# Tuning a minibinder against SufU

SufU is a bacterial zinc-dependent sulfurtransferase. The site addressed here spans helices and loops, with nonpolar patches among charged side chains.

Target sequence: MNDLDDLYREIILDHYKNPRNQGVLEGPTVHAQEGFNPLCGDEVTIYAQVEDGVVVDIKITGQGCSISRSSASLMSQAIKGQPIEEVKATVSRFKRMIAVEESEGEPEQIDLRVVGELAALQGVVKFPVRIKCATLPWNTLMIALEDAQAH

Starting binder, 71 residues: GEAELAELLRMWETLMDMGERIMARYAELVRLGDDDFSEVDRMEAAADEYFAAFDRKLEAWTREEHARRAQ

Structure prediction before any mutation:
Amino acid sequence: MNDLDDLYREIILDHYKNPRNQGVLEGPTVHAQEGFNPLCGDEVTIYAQVEDGVVVDIKITGQGCSISRSSASLMSQAIKGQPIEEVKATVSRFKRMIAVEESEGEPEQIDLRVVGELAALQGVVKFPVRIKCATLPWNTLMIALEDAQAH
Amino acid sequence: GEAELAELLRMWETLMDMGERIMARYAELVRLGDDDFSEVDRMEAAADEYFAAFDRKLEAWTREEHARRAQ
Repeated sequence: MNDLDDLYREIILDHYKNPRNQGVLEGPTVHAQEGFNPLCGDEVTIYAQVEDGVVVDIKITGQGCSISRSSASLMSQAIKGQPIEEVKATVSRFKRMIAVEESEGEPEQIDLRVVGELAALQGVVKFPVRIKCATLPWNTLMIALEDAQAH
Repeated sequence: GEAELAELLRMWETLMDMGERIMARYAELVRLGDDDFSEVDRMEAAADEYFAAFDRKLEAWTREEHARRAQ
């Protein structure tokens, strides 16, 4: 019996039931972006407060399936307080874990301890339709951060 | 409650099993050079329906748990 699989499914349920960083932010350094997944109708809004190249706070609103909701919560926990460059690295690691991006050259083994609780979402690769649910908050975040860097 | 949570956990395991079977069947068809993926398509549709059922039950359980904490 694999105790790690038991932990992963409980993490998904916990982040769905008790989503982290729910709410809105306002202010001159807050960059808001809406995202929508037409395949399942999921909606998300990311409010990223960016100061001196750091995501100092993040809030999320929206509605959707268990995967998009837990992914948004896990994402917010993983990137809050991080420099944008570290956030970009985390986005890349996540997308490689769920097989959205490929590594160049020899495949690198993703260290699941580095990705932390995000590893709970690795099973989504089995369901191509749900991969879009998992990536929606991450793609939406990147748009908000690109806006922050342009202004 | 505890019984509903246990059922949700079992449903998640069932979803993972369904996903593994779909991936295995797809790989077998590719290995055989068979280009008829209609069985895989049916398996994927069934898995998505089951996923939707899981989502509905999870939403209901979450509302019940939140209502209990408010009392």

Every structure and outcome below comes from computation, with nothing measured in a laboratory. Each round makes substitutions in the template, the best design so far, and is judged against it. Substitutions carry forward only where stated.

## Round 1: Glu13 to Trp, Leu58 to Met

Problem: Binder Glu13 forms a salt bridge with target Arg9, and binder Leu58 rests against target Tyr16. What do Trp13 and Met58 do together?

Solution: The pair ranks far worse. No reliable complex emerges; losing the salt bridge may matter, but neither substitution is tested alone.

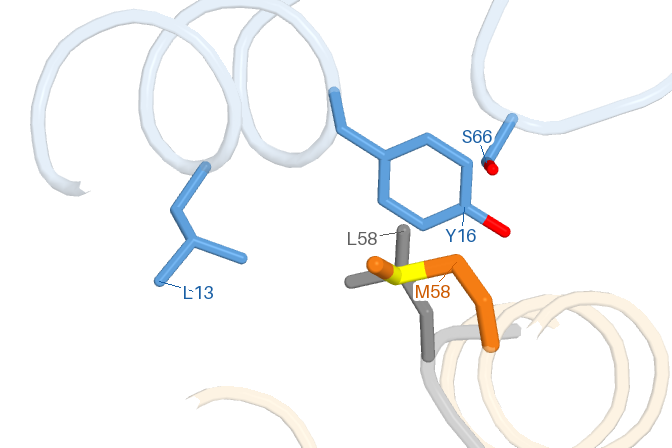
Leu58 to Met, old side chain gray and new orange, with target Leu13, Tyr16 and Ser66 in blue. Throughout, dashed lines are the polar contacts of just the one model drawn; the description keeps to bonds found in a majority of the models.

## Round 2: Gly19 to Ala

Problem: Gly19, in the binder's first helix, grazes target Lys126 and Phe127. How does alanine fare?

Solution: It is expected to hurt greatly. The binder's placement becomes uncertain, perhaps because even a methyl group crowds this spot.

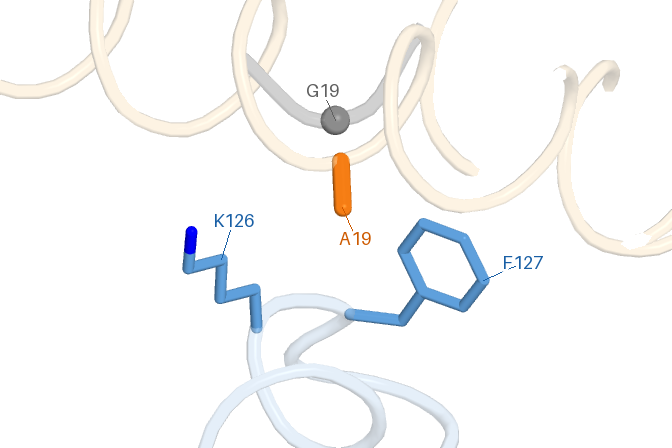
Gly19 to Ala, with target Lys126 and Phe127.

## Round 3: Gly19 to Ile

Problem: What if the same glycine, beside target Lys126 and Phe127, becomes isoleucine?

Solution: This also ranks far worse, with no dependable pose. Both results suggest that close approach here leaves no room for a side chain.

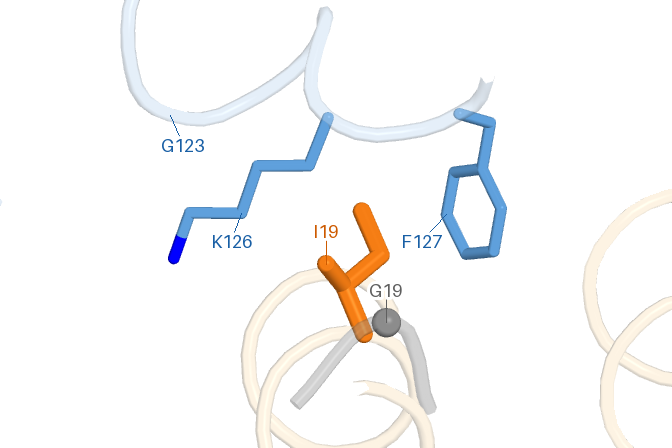
Gly19 to Ile, with target Gly123, Lys126 and Phe127.

## Round 4: Thr62 to Tyr

Problem: Thr62, in the binder's second helix, lies against target Tyr16 and Lys17. What does tyrosine do?

Solution: The predicted effect is strongly negative. The pose is unresolved, and the ring may be too bulky.

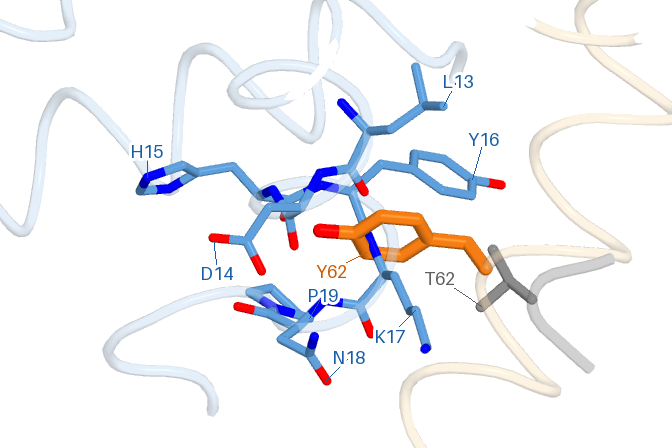
Thr62 to Tyr, overlaid on the template's pose, with target residues including Tyr16 and Lys17.

## Round 5: Phe51 to Glu

Problem: Binder Phe51 nestles against target Ile67, Phe127 and Arg130. How does glutamate compare?

Solution: The variant is expected to be a much weaker binder and cannot be placed reliably. Glutamate could pair with arginine, but probably loses essential nonpolar packing.

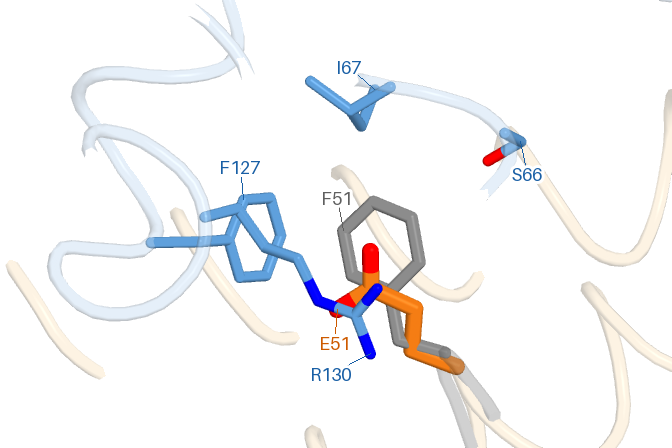
Phe51 to Glu, overlaid on the template's pose, with target Ile67, Phe127 and Arg130.

## Round 6: Glu20 to Ser

Problem: Glu20, in the binder's first helix, leans on target Lys126. What happens with serine?

Solution: It is expected to help, and Ser20 joins the template. It hydrogen-bonds to target Lys126, while binder Met16 reaches target Gly123 and binder Asp48 loses its salt bridge to target Arg130. A short polar side chain may let the helix sit closer.

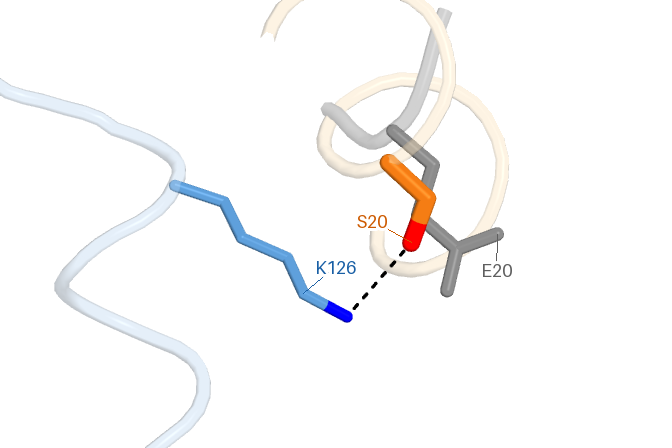
Glu20 to Ser, with target Lys126.

## Round 7: Asp48 to Met

Problem: Asp48, in the binder's second helix, now only brushes target Val129 and Arg130. What does methionine bring?

Solution: It is predicted to be very harmful, leaving no trustworthy pose. A negative charge near target Arg130 may matter even without a steady salt bridge.

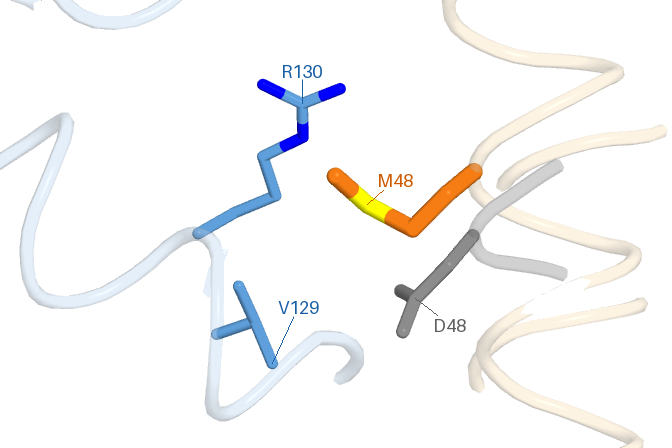
Asp48 to Met, with target Val129 and Arg130.

## Round 8: Ser20 to Asp, Glu59 to Trp

Problem: Binder Ser20 hydrogen-bonds to target Lys126, and binder Glu59 skims target Tyr16. How do Asp20 and Trp59 fare?

Solution: Together they rank far worse. The complex is too uncertain to show whether either alone is responsible.

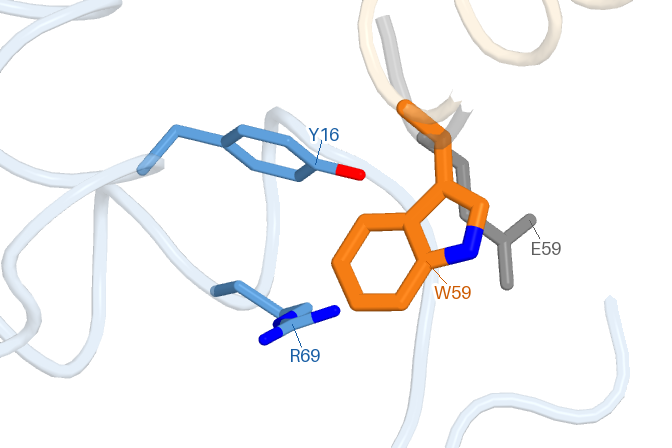
Glu59 to Trp, with target Tyr16 and Arg69.

## Round 9: Phe54 to Thr

Problem: Phe54, in the binder's second helix, makes scant contact with target Leu13 and Ser66. What follows from threonine?

Solution: It is expected to hurt badly, and no clear pose forms. The ring may support the binder's own fold.

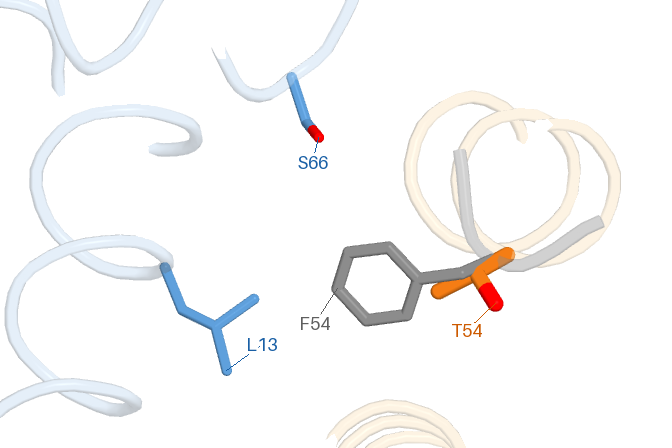
Phe54 to Thr, with target Leu13 and Ser66.

## Round 10: Phe54 to Met

Problem: What if that phenylalanine, near target Leu13 and Ser66, becomes methionine?

Solution: The design again ranks far worse. Met54 grazes target Ser66, and despite gains elsewhere, binder Leu9 and Met16 lose contacts. Both replacements hint that the rigid ring helps position the helices.

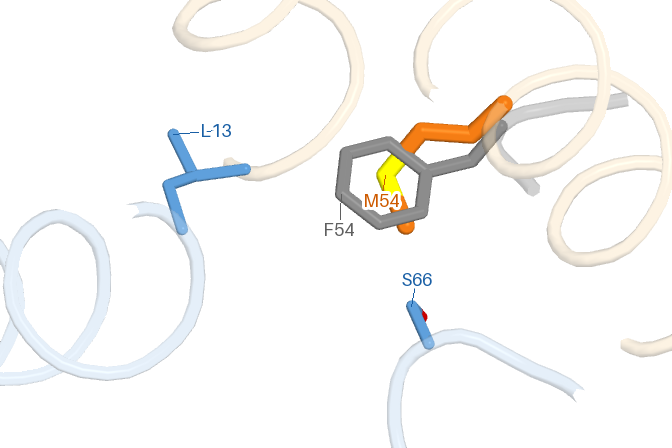
Phe54 to Met, with target Leu13 and Ser66.

## Round 11: Phe51 to Trp, Trp61 to Tyr

Problem: Binder Phe51 meets target Ile67, Phe127 and Arg130, while binder Trp61 lies along target Lys17. What do Trp51 and Tyr61 change?

Solution: The pair is predicted to be harmless, ranking about level, so the template stays. Both rings keep the same partners while other contacts shift, suggesting some freedom among aromatics.

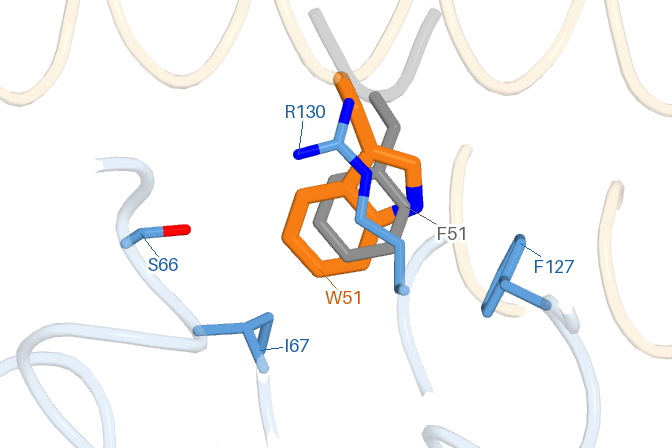
Phe51 to Trp, with target Ile67, Phe127 and Arg130.

## Round 12: Leu9 to Arg

Problem: Leu9, in the binder's first helix, touches target Arg9 and Leu13, with a backbone hydrogen bond to the former. How does arginine fare?

Solution: It is expected to give a much stronger binder and enters the template. Binder Arg9 forms a salt bridge with target Glu10 and still lies against target Arg9. That bridge probably outweighs the nearby like charge, and new contacts from binder Leu58 to target Leu13 and Ser66 may contribute.

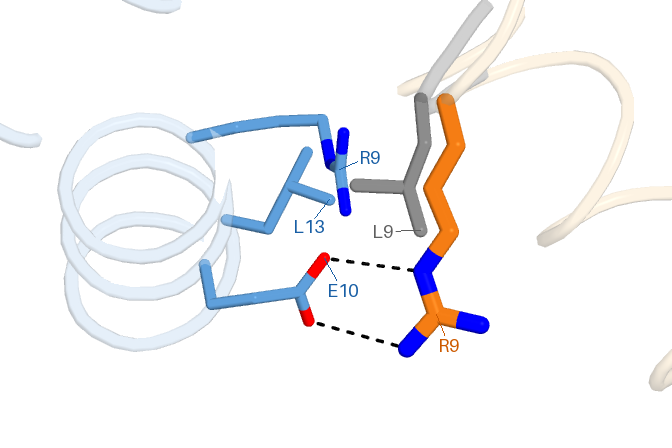
Leu9 to Arg, with target Arg9, Glu10 and Leu13.

## Round 13: Arg9 to Ala

Problem: Binder Arg9 pairs with target Glu10 and touches target Arg9. What does alanine do?

Solution: The predicted effect is negative. Alanine still touches target Arg9, but the bridge to target Glu10 disappears, as does binder Glu13's bridge to target Arg9. This supports a role for charge pairing.

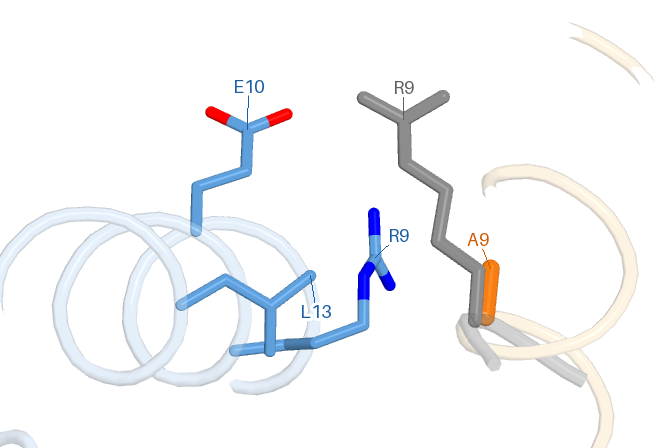
Arg9 to Ala, with target Arg9, Glu10 and Leu13.

## Round 14: Glu13 to Asp, Arg69 to Glu

Problem: Binder Glu13 bridges to target Arg9 near the like-charged target Asp6, while binder Arg69 has no lasting target contact. How do Asp13 and Glu69 compare?

Solution: The pair is predicted to be helpful, and both enter the template. Asp13 keeps the same partners, Glu69 forms a salt bridge with target Lys17, and binder His66 settles against that lysine. The new bridge is a plausible cause, though neither substitution is isolated.

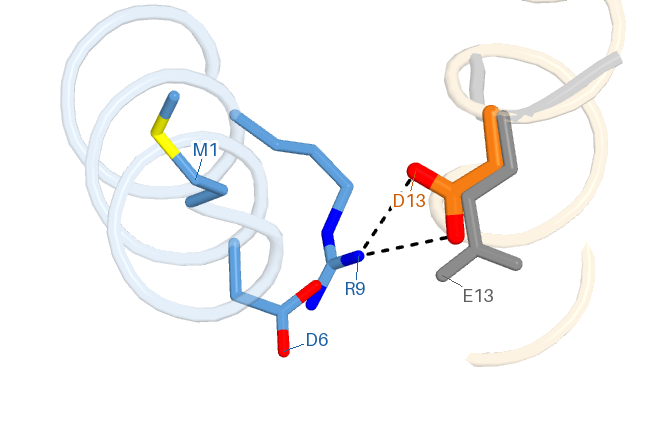
Glu13 to Asp, with target Met1, Asp6 and Arg9.

## Round 15: Thr62 to Trp

Problem: Binder Thr62 still contacts target Tyr16 and Lys17. What happens with tryptophan?

Solution: It ranks worse. Trp62 keeps both partners, but binder His66 loses its packing and hydrogen bond with target Lys17. As with tyrosine, bulk seems the likely trouble.

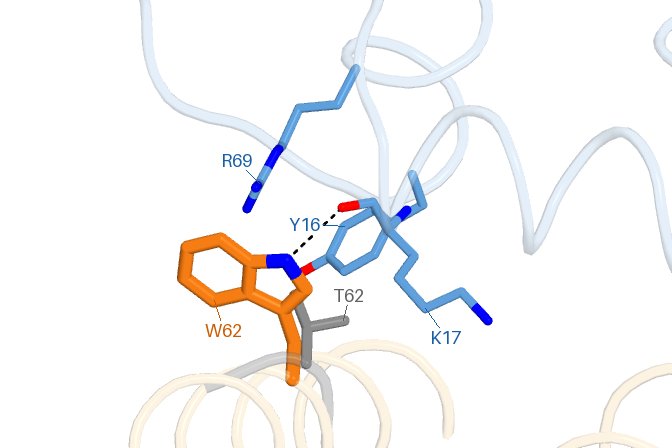
Thr62 to Trp, with target Tyr16, Lys17 and Arg69.

## Round 16: Ala52 to Glu

Problem: Ala52, in the binder's second helix, hardly reaches target Arg130. What does glutamate do?

Solution: The predicted effect is neutral, and the template is unchanged. Glu52 forms no salt bridge, probably because it remains peripheral.

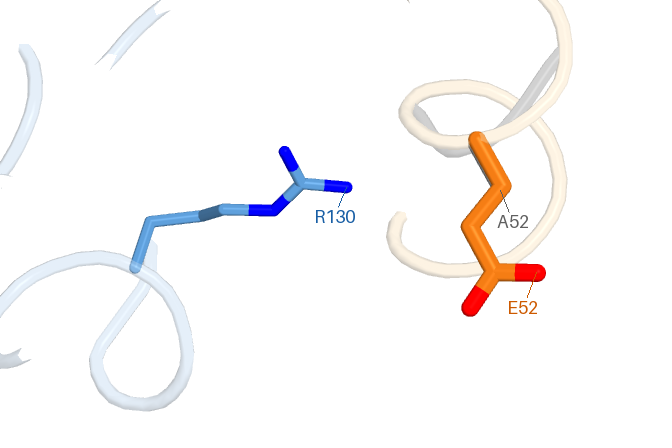
Ala52 to Glu, with target Arg130.

## What SufU wants from a binder

The best design comes from round 14 and ranks far better than the start. It carries Leu9 to Arg, Glu13 to Asp, Glu20 to Ser and Arg69 to Glu, and its interface is confidently predicted.

Final sequence: GEAELAELRRMWDTLMDMGSRIMARYAELVRLGDDDFSEVDRMEAAADEYFAAFDRKLEAWTREEHAREAQ

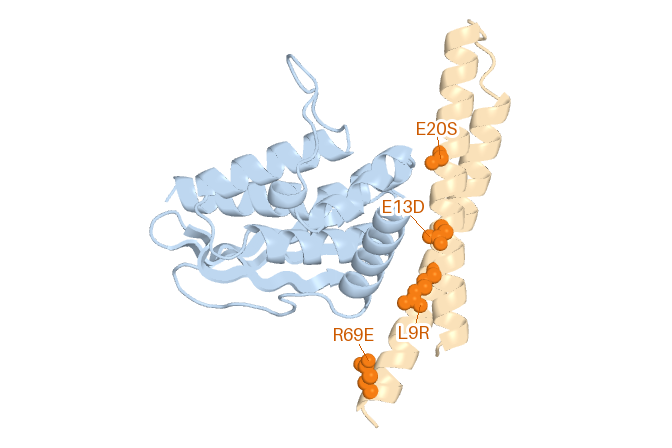
The final complex, target pale blue and binder pale orange, with side chains that differ from the start as orange spheres.

On the binder's first helix, the predictions favor arginine at 9 for target Glu10, an acid at 13 for target Arg9, and a small polar serine at 20 for target Lys126. Binder Trp12, Leu15, Met16 and Met23 supply packing but are never varied.

On the second helix, they favor an aromatic at 51 against target Ile67, Phe127 and Arg130, aspartate at 48, phenylalanine at 54 and compact threonine at 62. Binder Asp55, also unvaried, bonds to target Ser66 and Arg130. An aromatic at 61 and an acid at 69 appear to suit target Lys17, though both are tested only in pairs.

The predictions argue against a side chain at binder position 19, a large ring at 62, an acid at 51, or assuming that light target contact makes positions such as 48 and 54 free to change.